Interviewer: The target is an Acidobacteriota transport-associated protein, possibly one domain of it: MLPYYGVFDNLAFSINGSSVTLYGQVVRPTTRSDAEHAVKRIPGITRVVNNIRVLPLSRIDDSIRNQTYRSIARTGGLYRYLQGTNPSIHIVVDRGHVTLEGIVSGRGDRTLAYVAANQVPGVFSVTNNLRVNGESELR

The starting binder is: MTKKEFREVIKNLREKHPDFNIKYKIGEYEYEIDAKLSSYDKKKFDEFVLSIFDINMEYKLPEVIVMEAGNSIIVTIKVN

The predicted pose of the binder on its target:
Amino acid sequence: MLPYYGVFDNLAFSINGSSVTLYGQVVRPTTRSDAEHAVKRIPGITRVVNNIRVLPLSRIDDSIRNQTYRSIARTGGLYRYLQGTNPSIHIVVDRGHVTLEGIVSGRGDRTLAYVAANQVPGVFSVTNNLRVNGESELR
Amino acid sequence: MTKKEFREVIKNLREKHPDFNIKYKIGEYEYEIDAKLSSYDKKKFDEFVLSIFDINMEYKLPEVIVMEAGNSIIVTIKVN
Repeated sequence: MLPYYGVFDNLAFSINGSSVTLYGQVVRPTTRSDAEHAVKRIPGITRVVNNIRVLPLSRIDDSIRNQTYRSIARTGGLYRYLQGTNPSIHIVVDRGHVTLEGIVSGRGDRTLAYVAANQVPGVFSVTNNLRVNGESELR
Repeated sequence: MTKKEFREVIKNLREKHPDFNIKYKIGEYEYEIDAKLSSYDKKKFDEFVLSIFDINMEYKLPEVIVMEAGNSIIVTIKVN
């Protein structure tokens, strides 16, 4: 459904009747356009709103992406969330602000990822949007 | 969508998509579905998401949010 998107991208969508709204942040413009084309093929959808933002080109942000990836990867077995064609943790970097998106299996991992990201030099802030899979309220 | 209808939706999703481990939460303002495969499979993910579109059209849901991460699809159905 959604196109392949990498560890530094974040994609989601909402459905309202026959309208779909795409949102998130991506490094490459082609990821934004591919998502729109994929959703337009769904039968019964009459409107697509593409609110995906393409992140600015920035060598400083690229350095923060790489350093944040490495910091999380070396922390307490968290590298498993960063591996594969569909990573479970996504690292969004925008003008020095890091946002962690995705799913981890425990509150400890959520906290460790946040701590690891905050250790990266030059990071202005870290927002922890990681969801914890398997919390006691799920059935 | 009523709680009874939502539980029926979960039953039907489990039957149609047996490879997913489906957990759910009934909250005050939303229903949440966490559907997880043991390993990533794009075809199975796409089939599951198409089922979510079908449910949206059948029940005329006010808002459904879908996110994919790792081997999980998270679906939030607003009920206000």

Designer: All structures and binding effects here come from a model's predictions, not from measurements.

Interviewer: What does K36R/L50Y/E63W do?

Designer: The predicted effect is negative. Y50 keeps leucine's contact with target M1 and adds I42, while R36 and W63 settle against target N133 and S14. These extra contacts don't explain the decline.

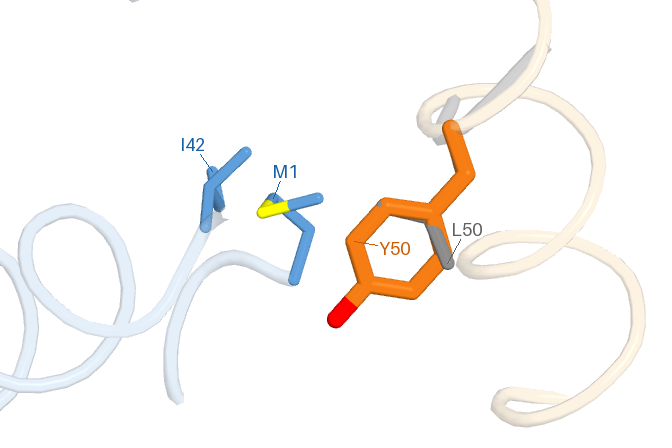
L50Y beside target M1 and I42, with the old side chain gray, the new one orange and target residues blue. The close-ups each come from a single predicted structure, whose polar contacts are dashed; the text follows the consensus of the predictions, so the two can differ.

Interviewer: And R14D/V64H/G70Y?

Designer: It ranks far lower. Glycine's backbone hydrogen bonds to target N86 and P87 disappear, leaving Y70 against S88, so this loop may need glycine's flexibility. D14 loses a faint contact with target R139, while H64 keeps its backbone bond to target I15.

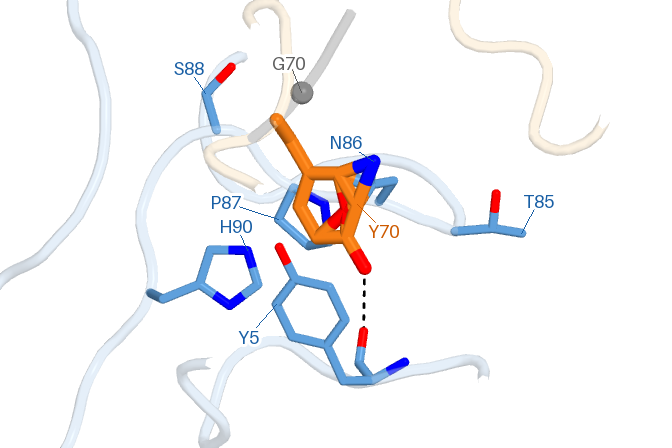
G70Y near target N86, P87 and S88.

Interviewer: How does K23L/N56F/V64T fare?

Designer: It is computed to be unfavorable. F56 lies along target I15 to G17 but cannot make asparagine's hydrogen bond to the G17 backbone. T64 keeps its backbone bond to target I15 without valine's packing, and L23 has no stable partner.

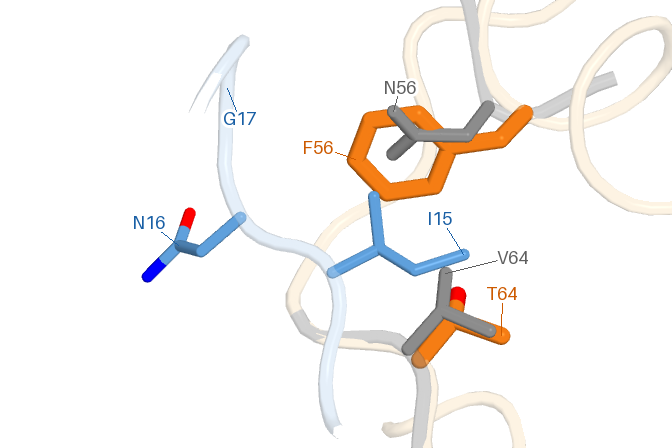
N56F and V64T near target I15, N16 and G17.

Interviewer: What about F45W/F53P/I65M?

Designer: It is predicted to weaken binding greatly. F53, on the binder's second helix, fills a hydrophobic patch of target F13, I15, V20, I42 and I45. Proline reaches only I15 and may distort the helix. W45 stays peripheral, and M65 meets target S14 and Y23.

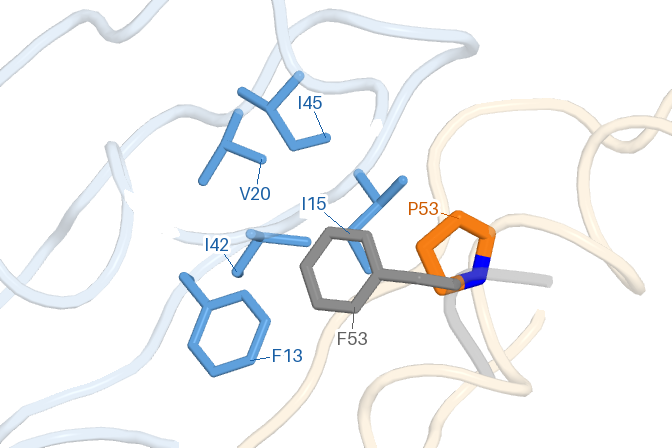
F53P against target F13, I15, V20, I42 and I45.

Interviewer: And Y40N/E63Y/G70Q?

Designer: The predicted effect is strongly negative, and the binder's placement is too uncertain to read contacts from. Y40 and G70 both meet target N86 in the baseline, so disturbing that site is one possible cause.

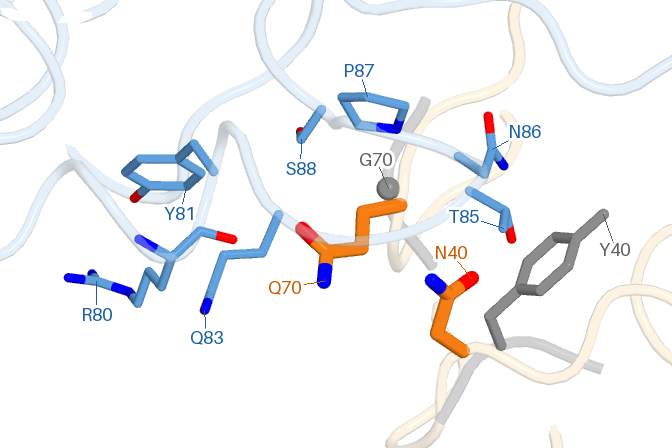
G70Q and Y40N near target N86, P87 and S88.

Interviewer: What happens with I22V/Y40F/M67K?

Designer: It ranks higher and becomes the baseline. On the third strand, methionine only grazes the target, whereas K67 hydrogen-bonds to target N10 and rests on A12. F40 keeps target N86 and adds Y4, and V22 brushes target R139. The edits share the credit.

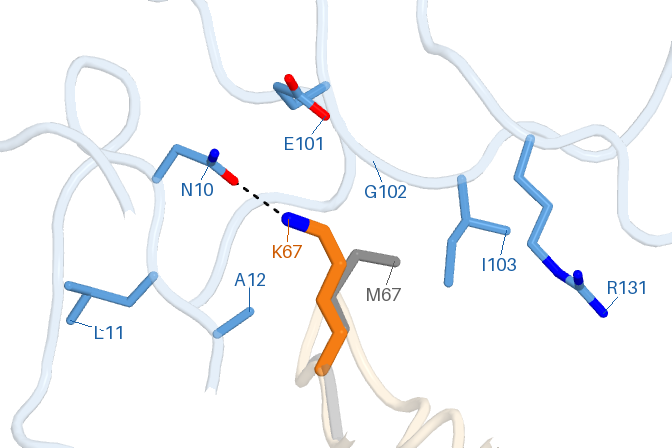
M67K near target N10, L11 and A12.

Interviewer: How about F40M/V66K/K67L?

Designer: It is far inferior by the score. L67 cannot hydrogen-bond to target N10, and M40 loses the ring's packing on target Y4 and N86. K66 retains its backbone bond but puts a charge beside hydrophobic target F13, probably a poor match.

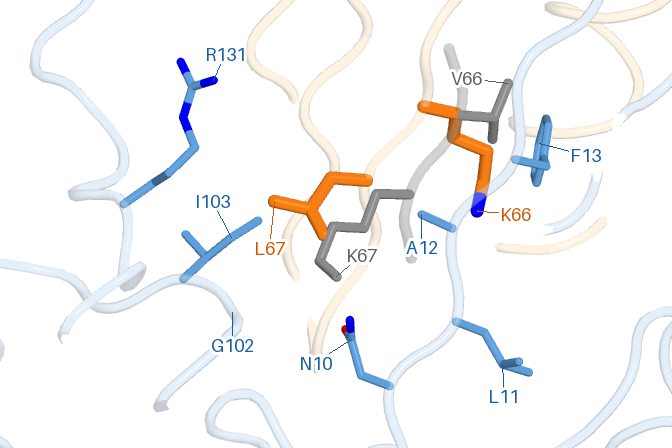
K67L and V66K near target N10, A12 and F13.

Interviewer: And K42T/F53M/M57Y?

Designer: This is computed to be very unfavorable. T42 gives up lysine's hydrogen bond to the target L2 backbone and its packing on Y4. M53 covers less of the hydrophobic patch, and Y57 loses methionine's contacts with target S18 and G44.

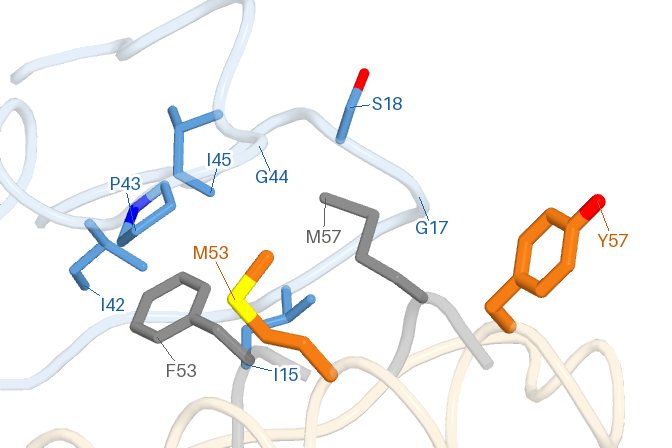
F53M and M57Y near target I15, S18, I42, G44 and I45.

Interviewer: Where does V22Q/D46V/I74Y land?

Designer: Far below the baseline. V46 still touches target M1 but lacks aspartate's hydrogen bond to its backbone. Y74 trades hydrophobic packing on target I103 for a hydrogen bond to R131, and Q22 slips away from target R139.

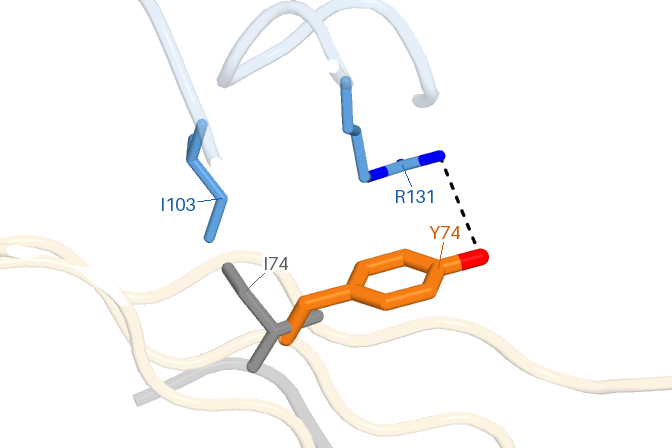
I74Y beside target I103 and R131.

Interviewer: What does N56H/M57F do?

Designer: It is predicted to strengthen binding, so both edits carry forward. H56 adds packing on target N16 while preserving the G17 backbone bond, a combination that may suit this loop better than phenylalanine's nonpolar ring. F57 keeps methionine's contact with target G44, though not S18.

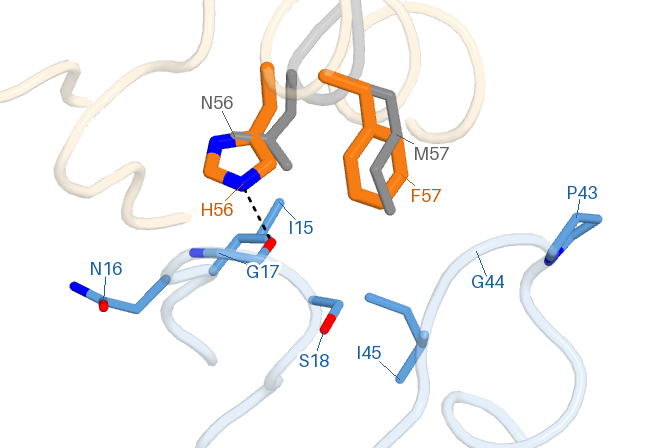
M57F and N56H near target N16, G17 and G44.

Interviewer: And E32D/F40L/F53Y?

Designer: It ranks much lower. D32 preserves the salt bridge to target R131, but L40 loses target Y4, and Y53 holds only I15 and I45 of the target's patch. A hydroxyl may be costly in such nonpolar surroundings.

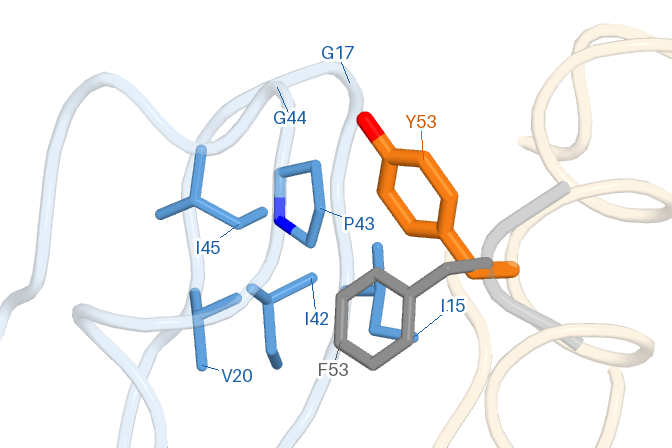
F53Y near target I15, V20, I42 and I45.

Interviewer: What about D34T/K36Q/D46L?

Designer: The predicted effect is negative. Q36 gains a hydrogen bond to target N133, and T34 remains marginal. L46, like valine, cannot bond to the target M1 backbone, and binder K42 loses its bond to target L2, suggesting a looser hold on the target's N-terminus.

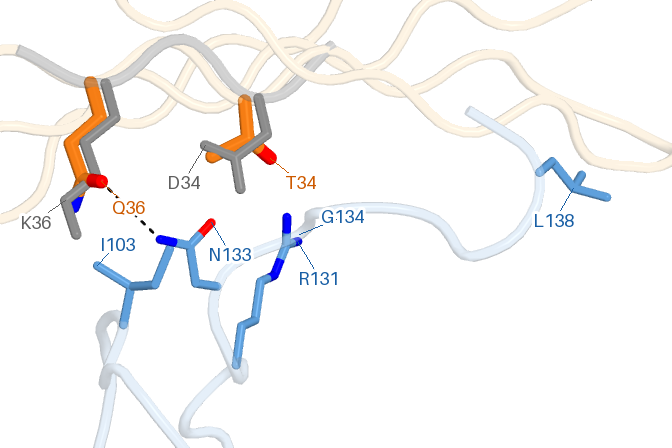
D34T and K36Q near target N133 and G134.

Interviewer: How does K23L/F45I/V64T do?

Designer: It is superior by the score and becomes the baseline. L23 moves from target L138 and R139 to E137, I45 grazes target M1, and T64 keeps only its backbone bond to target I15. Binder D34 and K36 gain hydrogen bonds to target G134 and S105. K23L and V64T also appear in the unfavorable third round, so the accompanying edits or the changed baseline evidently matter.

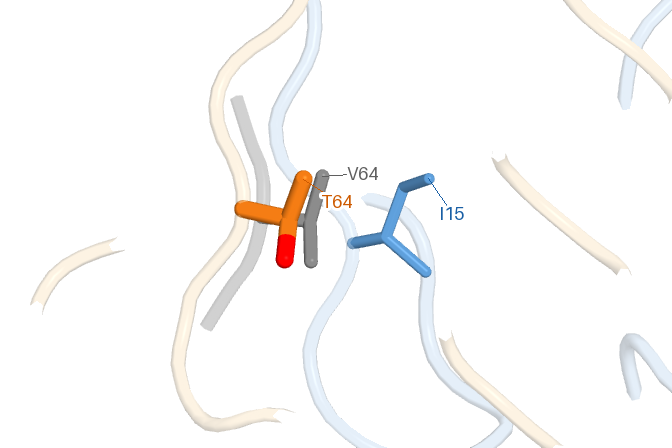
V64T beside target I15.

Interviewer: And V22I/F53L/A69V?

Designer: It ranks about level, so the baseline stays. L53 touches only target I15 and I42, V69 keeps target S88 and I103, and I22 still skims target R139. Leucine seems tolerable at 53 in this combination, which its reduced contacts don't explain.

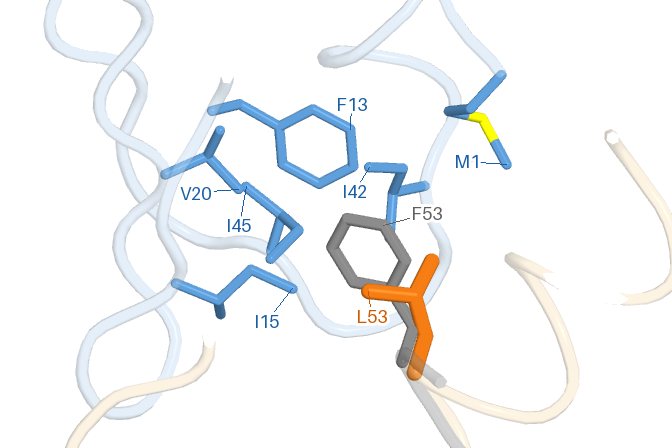
F53L against target F13, I15, V20, I42 and I45.

Interviewer: What comes of L23Y/K42H/I74E?

Designer: It is computed to be highly unfavorable. E74 forms a salt bridge with target R131 but, like tyrosine, abandons I103, hinting that the hydrophobic contact matters more. H42 hydrogen-bonds to target Y4 instead of L2, and Y23 shifts from target E137 to G134.

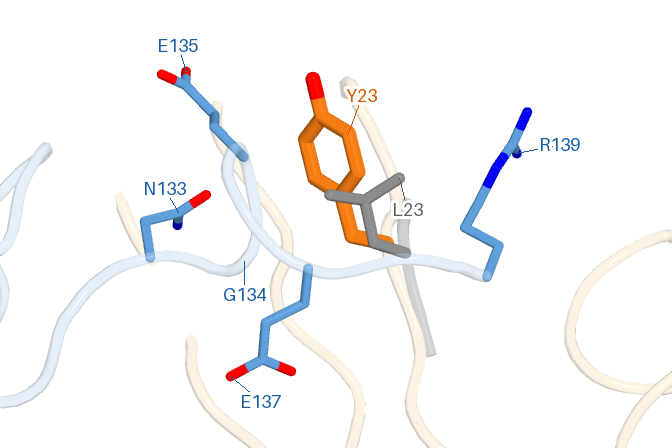
L23Y near target G134 and E137.

Interviewer: And L23E/E32I/V66L?

Designer: It ranks lower. I32 touches target S136 but forfeits the R131 salt bridge, and E23 leaves target E137, perhaps through charge repulsion. L66 keeps target F13 and adds I15, yet the combination still falls short.

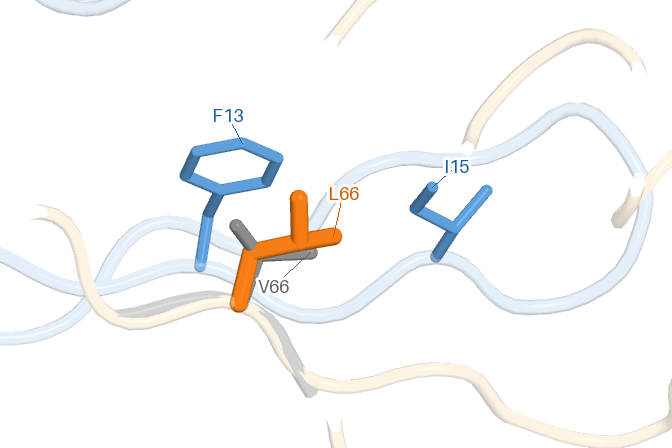
V66L beside target F13 and I15.

Interviewer: How about D34T/F53Y?

Designer: It is predicted to weaken binding sharply. T34 loses aspartate's hydrogen bonds to target N133 and G134. Y53 keeps target F13, I15 and I42 but loses V20 and I45, again suggesting a poor fit for the hydroxyl, though neither edit is isolated.

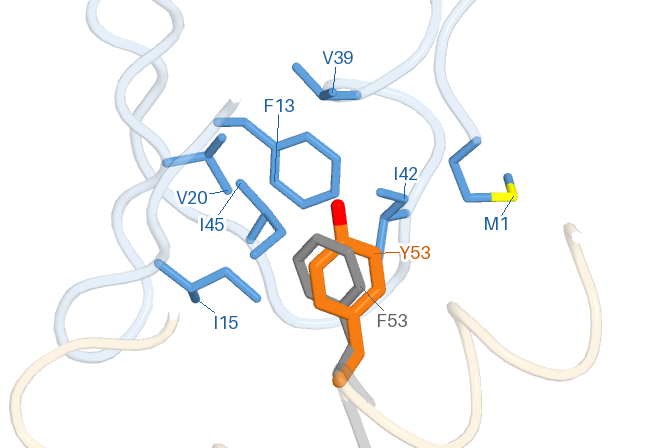
F53Y near target F13, I15, V20, I42 and I45.

Interviewer: And R14D/D46V/I65L?

Designer: The predicted effect is strongly negative. D14 loses arginine's hydrogen bond to the target R139 backbone. V46 moves from target M1 to I42, and binder V49 and L50 lose M1 too. L65 makes little contact, as isoleucine did.

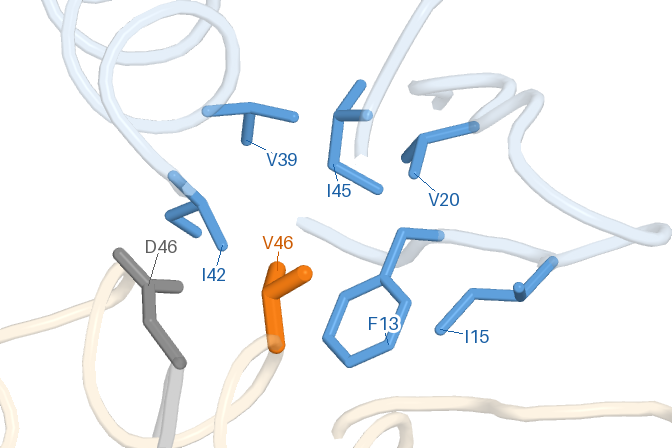
D46V, with the old binder overlaid on the new pose, near target F13, I15 and I42.

Interviewer: Which design is best overall?

Designer: The one carrying I22V/K23L/Y40F/F45I/N56H/M57F/V64T/M67K. It ranks far above the start, with a confidently predicted interface: MTKKEFREVIKNLREKHPDFNVLYKIGEYEYEIDAKLSSFDKKKIDEFVLSIFDIHFEYKLPETIVKEAGNSIIVTIKVN

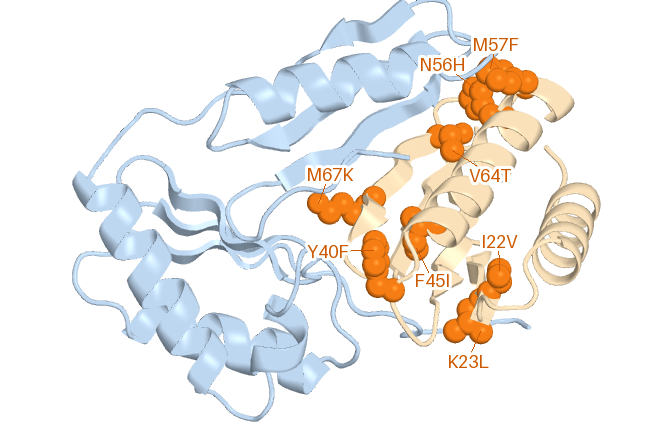
The final complex, with the target pale blue, the binder pale orange and side chains changed from the start as orange spheres.

Interviewer: What does this target want from a binder?

Designer: The predictions favor a strand pairing with target F13 and I15 through binder positions 66 and 64, beside a helix covering the hydrophobic patch with phenylalanine, or possibly leucine, at 53. They favor hydrophobic I74 against target I103, a ring at 40 against target Y4 and N86, and glycine at 70.

Around these, they favor polar anchors: binder D46 and K42 for the target's N-terminal backbone, H56 for G17, K67 for N10, E32 for R131, D34 for N133 and G134, and R14 for R139.

They disfavor designs that remove those anchors, put proline, methionine or tyrosine at 53, add charge at 66, or trade away the target I103 contact. Since edits always come in groups, each single-position preference is an inference.